Student: The target is an OmdA domain-containing protein from Actinomycetes: MEYLDLADRDEWEAWLAAHPGERSVWLRIGKERSPEGRLRIGPALEAALCFGWIDGHRKALDGDSFLQRYSPRTKRSPWSRRNRGIAEALVAAGRMRPAGLAEIERAKAEGRWPDAA

The starting design is a 92-residue minibinder: SLQTWRSLFAGVEKEHQKLSDDPDVTLAEVEAEMDMVSVFTGPLQRYEQKYKAAGLGDDKEGQEFFKTTFQKLSDIMDELKAMRARVRKRDQ

Here is the predicted structure of the unmutated complex.
Amino acid sequence: MEYLDLADRDEWEAWLAAHPGERSVWLRIGKERSPEGRLRIGPALEAALCFGWIDGHRKALDGDSFLQRYSPRTKRSPWSRRNRGIAEALVAAGRMRPAGLAEIERAKAEGRWPDAA
Amino acid sequence: SLQTWRSLFAGVEKEHQKLSDDPDVTLAEVEAEMDMVSVFTGPLQRYEQKYKAAGLGDDKEGQEFFKTTFQKLSDIMDELKAMRARVRKRDQ
């Protein structure tokens, strides 16, 4: 099974910037108790949301890491309470990218963004 | 690794070519790609610093890769700005 094994958040962000049309990818993520220096789920999810992507299924890989699926958002992609909270924090901090803002605006225009959760 | 970054940059080139070949490219698509190219530069700069810090500053392959890639990113941005201007006029 093919997956991305990227050294850090910088490589993940560079990958996202370079592949706006990609369908989906499995990304290797370090577990909380694994050795330091692996890309972690928090930074990976934040970067994905900034670029208008969404997290999907997880799969086991080994004792130190797991695989997290990411894909570009579509009209059918849900906005979970957790992801809305993270996205709102990113917007408030000025960290959301244009692609991520466009997805938030689309959800609001379609009535898929409740004001408070 | 340099090979990882060569692959990452190849993706930037492929996307740029796709937009350049699309007669129906929208202003939103051009501006999104400009943002993507600008976002790519920071991580590449940080990787170059890590490359040097790892004792590879005298490595000629790395020196050539960074020099060429930063120049190509600059050229791509100039081309995107020109594309943006053309799309704006087309859409008037």
């Amino acid at each position: 099974m093919e997956y991305l094994d990227l050294a850090d958040r910088d490589e993940w962000e560079a990958w996202l910037a370079a592949h706006p049309g990609e369908r989906s990818v499995w990304l290797r993520i370090g577990k909380e108790r694994s050795p330091e220096g692996r890309l972690r789920i928090g930074p990976a999810l934040e970067a994905a949301l900034c670029f208008g992507w969404i997290d999907g299924h997880r799969k086991a890989l080994d004792g130190d890491s797991f695989l997290q699926r990411y894909s570009p958002r579509t009209k059918r992609s849900p906005w979970s309470r957790r992801n809305r909270g993270i996205a709102e924090a990113l917007v408030a901090a000025g960290r959301m990218r244009p692609a991520g803002l466009a997805e938030i605006e689309r959800a609001k225009a379609e009535g898929r963004w409740p004001d408070a959760a | 690794s340099l090979q990882t970054w060569r692959s990452l940059f190849a993706g930037v080139e492929k996307e740029h070519q796709k937009l350049s070949d699309d007669p129906d490219v929208t202003l939103a698509e051009v501006e999104a790609e400009m943002d993507m190219v600008s976002v790519f530069t920071g991580p590449l700069q940080r990787y170059e610093q890590k490359y040097k810090a790892a004792g590879l500053g005298d490595d000629k392959e790395g020196q050539e890769f960074f020099k060429t890639t930063f120049q190509k990113l600059s050229d791509i941005m100039d081309e995107l700005k020109a594309m943006r201007a053309r799309v704006r006029k087309r859409d008037q």

Where do they meet?

Tutor: The binder's first two helices cover the target's helical stretch from Asp10 to Ala18, with target Asp8, Pro20, Phe51, Arg97 and Pro98 around it. All structures and binding outcomes here are computer predictions, not measurements.

Student: Binder Ser1 grazes target Glu11, while binder Asp35 salt-bridges target Arg97 and rests against Pro98. Does p.Ser1Tyr + p.Asp35Glu raise binding?

Tutor: It doesn't; predicted binding falls sharply. The mutant has no reliable pose, so neither swap can be singled out.

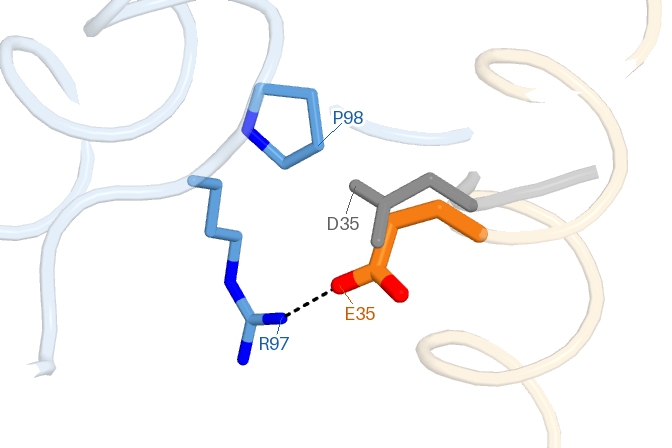
The p.Asp35Glu swap beside target Arg97 and Pro98, with the old side chain gray, the new one orange and target residues blue. Throughout, dashed lines are the polar contacts of just the one model drawn; a bond that most other predictions lack is treated as absent in the text.

Student: Binder Arg46 salt-bridges target Asp10. What is the consequence of p.Arg46Pro?

Tutor: Greatly reduced predicted binding, with no trustworthy pose. Proline removes the positive charge and probably disrupts the second helix.

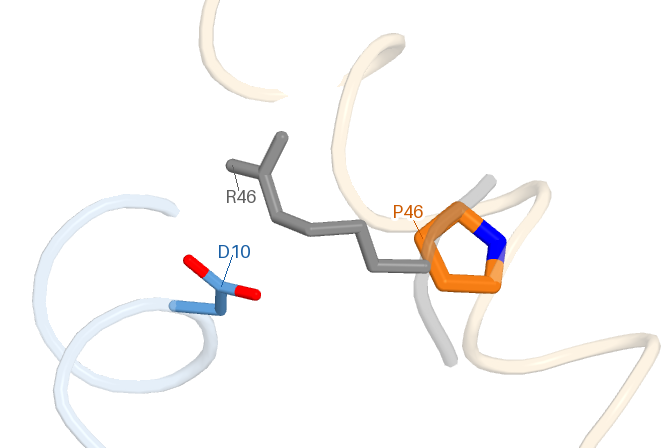
The p.Arg46Pro swap beside target Asp10.

Student: Binder Leu8 lies against target Ala14 and Trp15, and binder Pro43 against target Asp10. Can I order p.Leu8Pro + p.Pro43Lys without losing binding?

Tutor: No, expect a steep drop. The mutant's placement is uncertain. Proline could distort the first helix, but the lysine may contribute too.

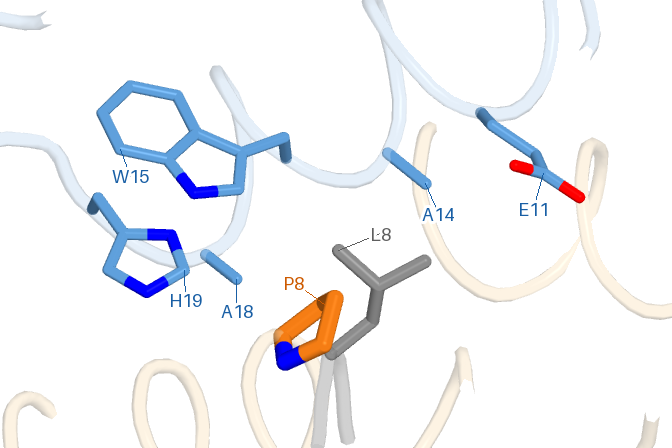
The p.Leu8Pro swap, overlaid on the earlier pose, near target Ala14 and Trp15.

Student: Binder Val12 touches target Ala18, and binder Glu33 brushes target Pro20. Is p.Val12Ile + p.Glu33Pro an improvement?

Tutor: No, a large predicted regression. Ile12 still meets target Ala18, Pro33 makes no lasting contact, and binder Met36 shifts from target Phe51 to Pro20. Proline may disturb the helix.

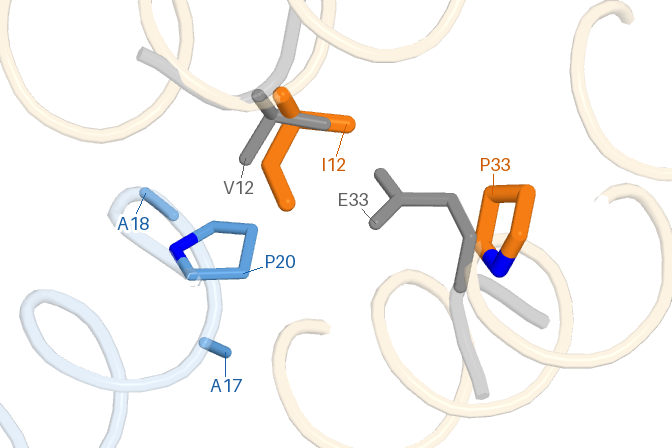
The p.Val12Ile + p.Glu33Pro swaps near target Ala17, Ala18 and Pro20.

Student: Back to binder Asp35, the partner of target Arg97. Is p.Asp35Lys worse than the working design?

Tutor: Yes, far worse in the prediction. Lys35 finds no stable contact, probably because the arginine repels its positive charge. The starting sequence remains the working design.

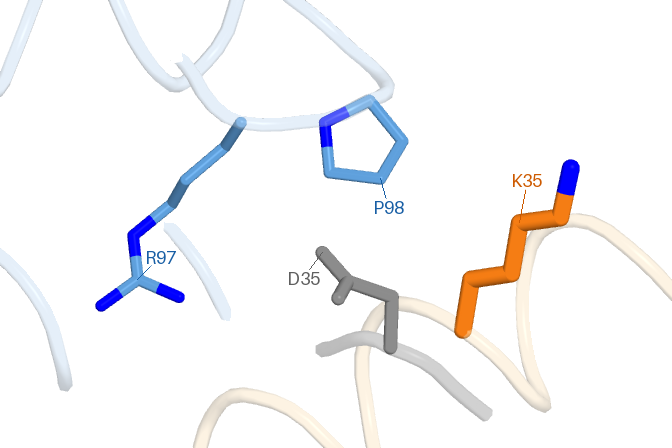
The p.Asp35Lys swap beside target Arg97 and Pro98.

Student: Binder Glu33 skims target Pro20, and binder Met36 contacts target Ala17 and Phe51. What does p.Glu33Arg + p.Met36Asn do to the complex?

Tutor: It is predicted to strengthen it, so both swaps enter the working design. Arg33 hydrogen-bonds to the backbone of target Ala17, and Asn36 touches Ala17 but not Phe51. The new bond may help, though the swaps can't be separated.

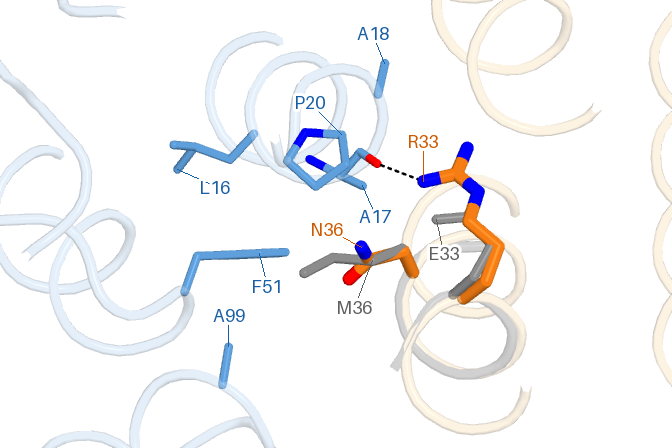
The p.Glu33Arg + p.Met36Asn swaps near target Ala17, Pro20 and Phe51.

Student: Binder Val12 sits against target Ala18. Does p.Val12Ile alone raise binding?

Tutor: It doesn't; predicted binding is flat, so valine stays. The similarly branched isoleucine makes the same contact. That points to Pro33 in the earlier pair, although the background has since changed.

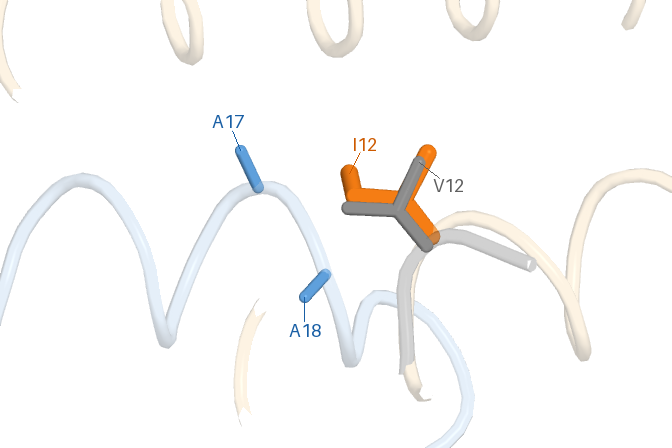
The p.Val12Ile swap beside target Ala17 and Ala18.

Student: Binder Thr4 grazes target Leu6 and Glu11, and binder Phe40 covers target Ala14. What follows from p.Thr4Val + p.Phe40Ile?

Tutor: Essentially unaltered predicted binding, so neither is kept. Val4 stays peripheral and Ile40 meets target Ala17 instead, perhaps trading one hydrophobic contact for another.

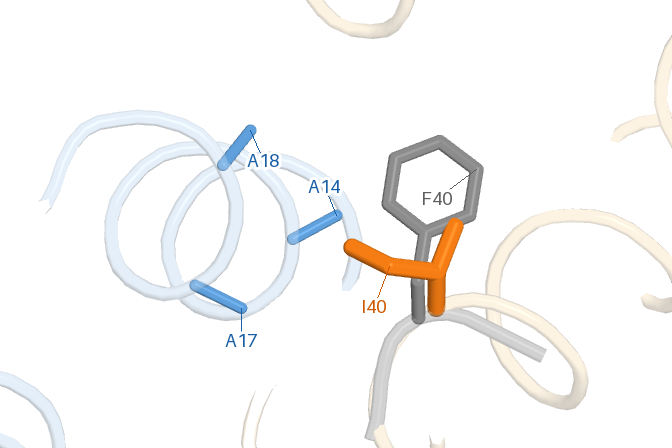
The p.Phe40Ile swap near target Ala14, Ala17 and Ala18.

Student: Binder Val39 now touches target Phe51 and Arg97. Can I order p.Val39Phe without risking binding?

Tutor: Yes, binding is expected to improve, and Phe39 joins the working design. It keeps those partners and reaches target Glu13. The broad ring probably fills the space between them better than valine.

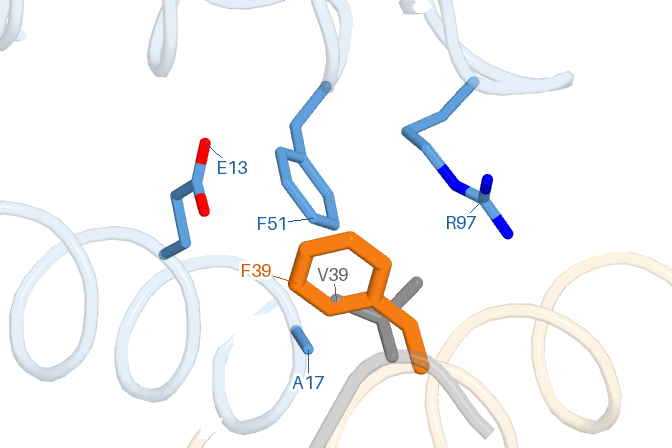
The p.Val39Phe swap among target Glu13, Phe51 and Arg97.

Student: With binder Phe39 against target Glu13, Phe51 and Arg97, is p.Phe39Asp an improvement?

Tutor: No, a predicted regression. Asp39 salt-bridges target Arg97, but binder Asp35 loses its own bridge, and position 39 no longer reaches target Glu13. It seems to give up ring packing merely to relocate a charge pair.

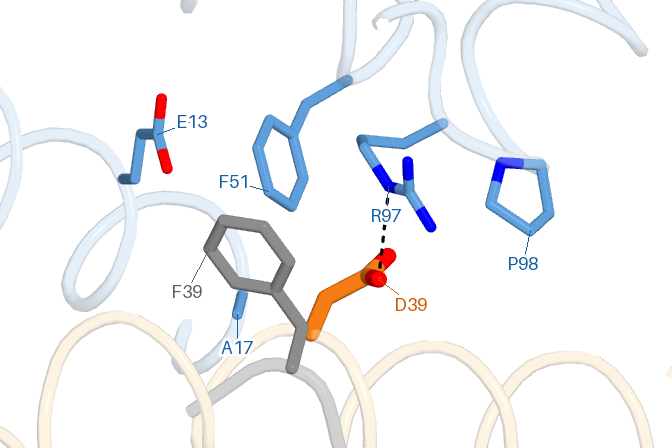
The p.Phe39Asp swap among target Glu13, Phe51 and Arg97.

Student: Binder Glu15 touches target Pro20, and binder Asp35 pairs with target Arg97. Is p.Glu15Asp + p.Asp35Asn worse?

Tutor: No, it is predicted to be about equivalent, and isn't adopted. Asp15 still reaches target Pro20, while Asn35 hydrogen-bonds to target Arg97 and touches Pro98. Neutral hydrogen bonding can apparently replace the salt bridge.

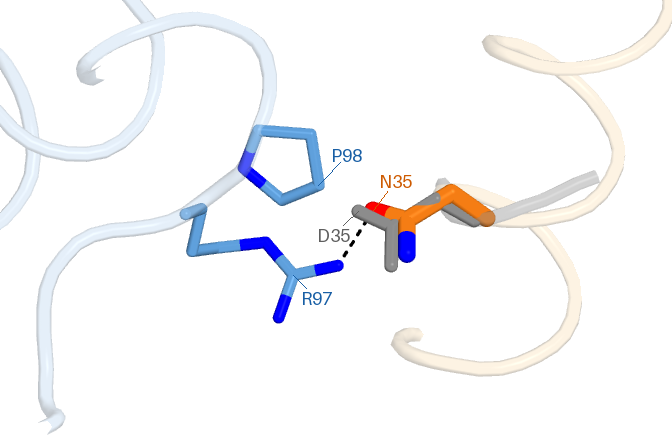
The p.Asp35Asn swap beside target Arg97 and Pro98.

Student: Binder Pro43 rests on target Asp10. What does p.Pro43Val do to the complex?

Tutor: It strengthens the modelled complex and is carried forward. Val43 keeps that contact, binder Phe40 gains target Ala18, and binder Lys50 adds a bridge to target Asp10. Other contacts go, including the hydrogen bonds from binder Trp5 and Arg33. Valine restores the backbone NH that proline lacks, which may let the helix settle better.

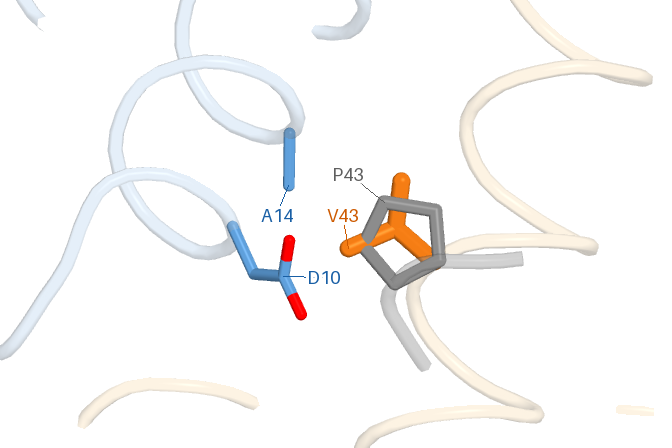
The p.Pro43Val swap near target Asp10 and Ala14.

Student: Binder Asp35 still contacts target Arg97 and Pro98. Does p.Asp35Tyr raise binding?

Tutor: It doesn't; predicted binding is level, so aspartate stays. Tyr35 lies against both and hydrogen-bonds to the arginine, again suggesting that negative charge is optional here.

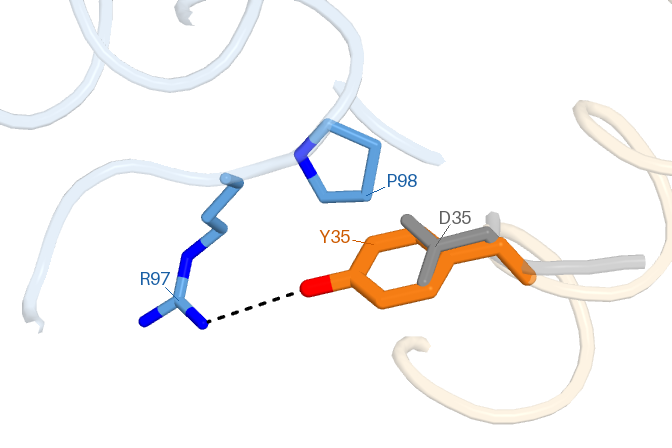
The p.Asp35Tyr swap beside target Arg97 and Pro98.

Student: Binder Phe39 spans target Glu13, Phe51 and Arg97, and binder Arg46 bridges to target Asp10. What is the consequence of p.Phe39Pro + p.Arg46Lys?

Tutor: Much weaker predicted binding. Lys46 preserves the bridge, while Pro39 touches only target Arg97. Lost packing and a strained helix are plausible causes, though the lysine isn't tested alone.

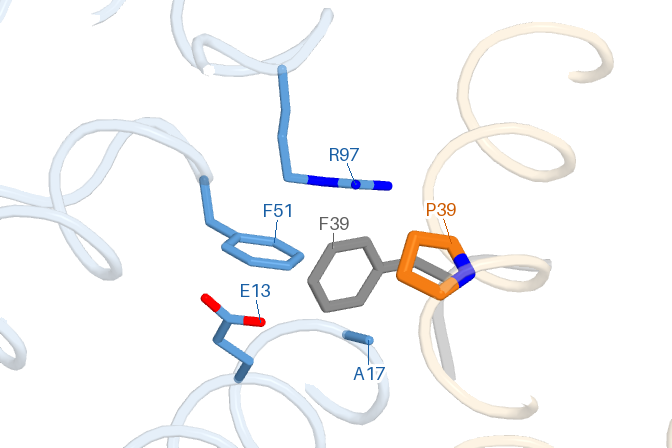
The p.Phe39Pro swap near target Glu13, Phe51 and Arg97.

Student: Binder Phe40 covers target Ala14 and Ala18. Can I order p.Phe40Met without losing binding?

Tutor: No, binding is predicted to drop heavily. Met40 touches the same alanines, so the contacts don't explain it. Perhaps a flexible chain fits this surface less well than a rigid ring.

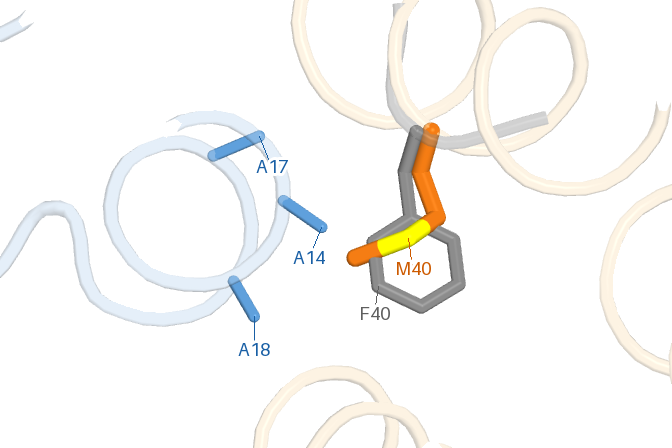
The p.Phe40Met swap near target Ala14, Ala17 and Ala18.

Student: Binder Phe40 has those same partners, and binder Lys50 bridges to target Asp8 and Asp10. Is p.Phe40Leu + p.Lys50Arg an improvement?

Tutor: No, a predicted regression. Leu40 keeps both alanines and adds target Ala17, but Arg50 loses target Asp8. Binder Val43 also leaves target Asp10, and binder Glu15 approaches the like-charged target Glu22. Either swap could be responsible.

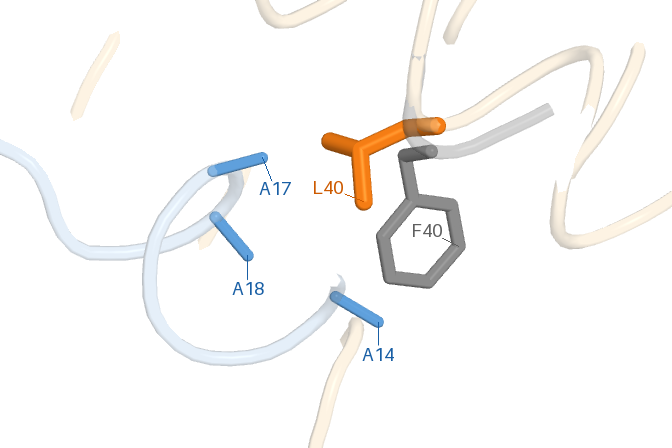
The p.Phe40Leu swap near target Ala14, Ala17 and Ala18.

Student: Which design is best overall?

Tutor: The one with p.Glu33Arg + p.Met36Asn + p.Val39Phe + p.Pro43Val, predicted to bind far better than the start, with a confidently modelled interface: SLQTWRSLFAGVEKEHQKLSDDPDVTLAEVEARMDNVSFFTGVLQRYEQKYKAAGLGDDKEGQEFFKTTFQKLSDIMDELKAMRARVRKRDQ

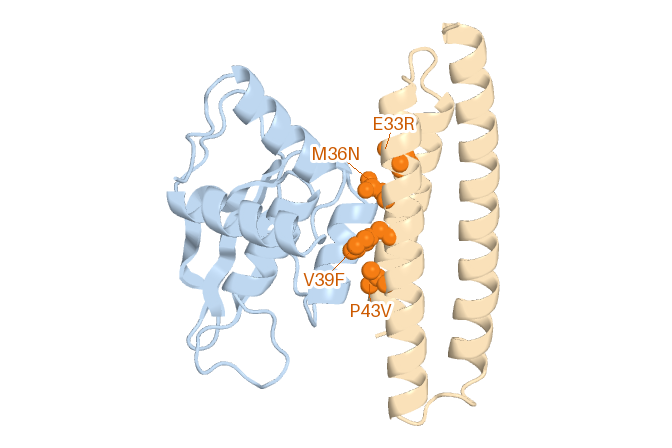
The final complex, with the target pale blue, the binder pale orange and side chains that differ from the start as orange spheres.

Student: So what does this target want from a binder?

Tutor: The predictions favor a hydrophobic center: Phe39 against target Glu13, Phe51 and Arg97, Phe40 over target Ala14 and Ala18, and valine rather than proline at binder position 43. The first helix adds Trp5, Leu8 and valine or isoleucine at 12 along the target's helix, with Glu15 by target Pro20.

At the edges, they favor the binder's positive Arg46 and Lys50 facing target Asp10 and Asp8. Binder position 35 suits a hydrogen-bond acceptor for target Arg97, such as aspartate, asparagine or tyrosine. Binder Arg33 and Asn36 are supported only as a pair.

They argue against lysine at binder position 35, aspartate at 39, methionine at 40, and new prolines in either interface helix.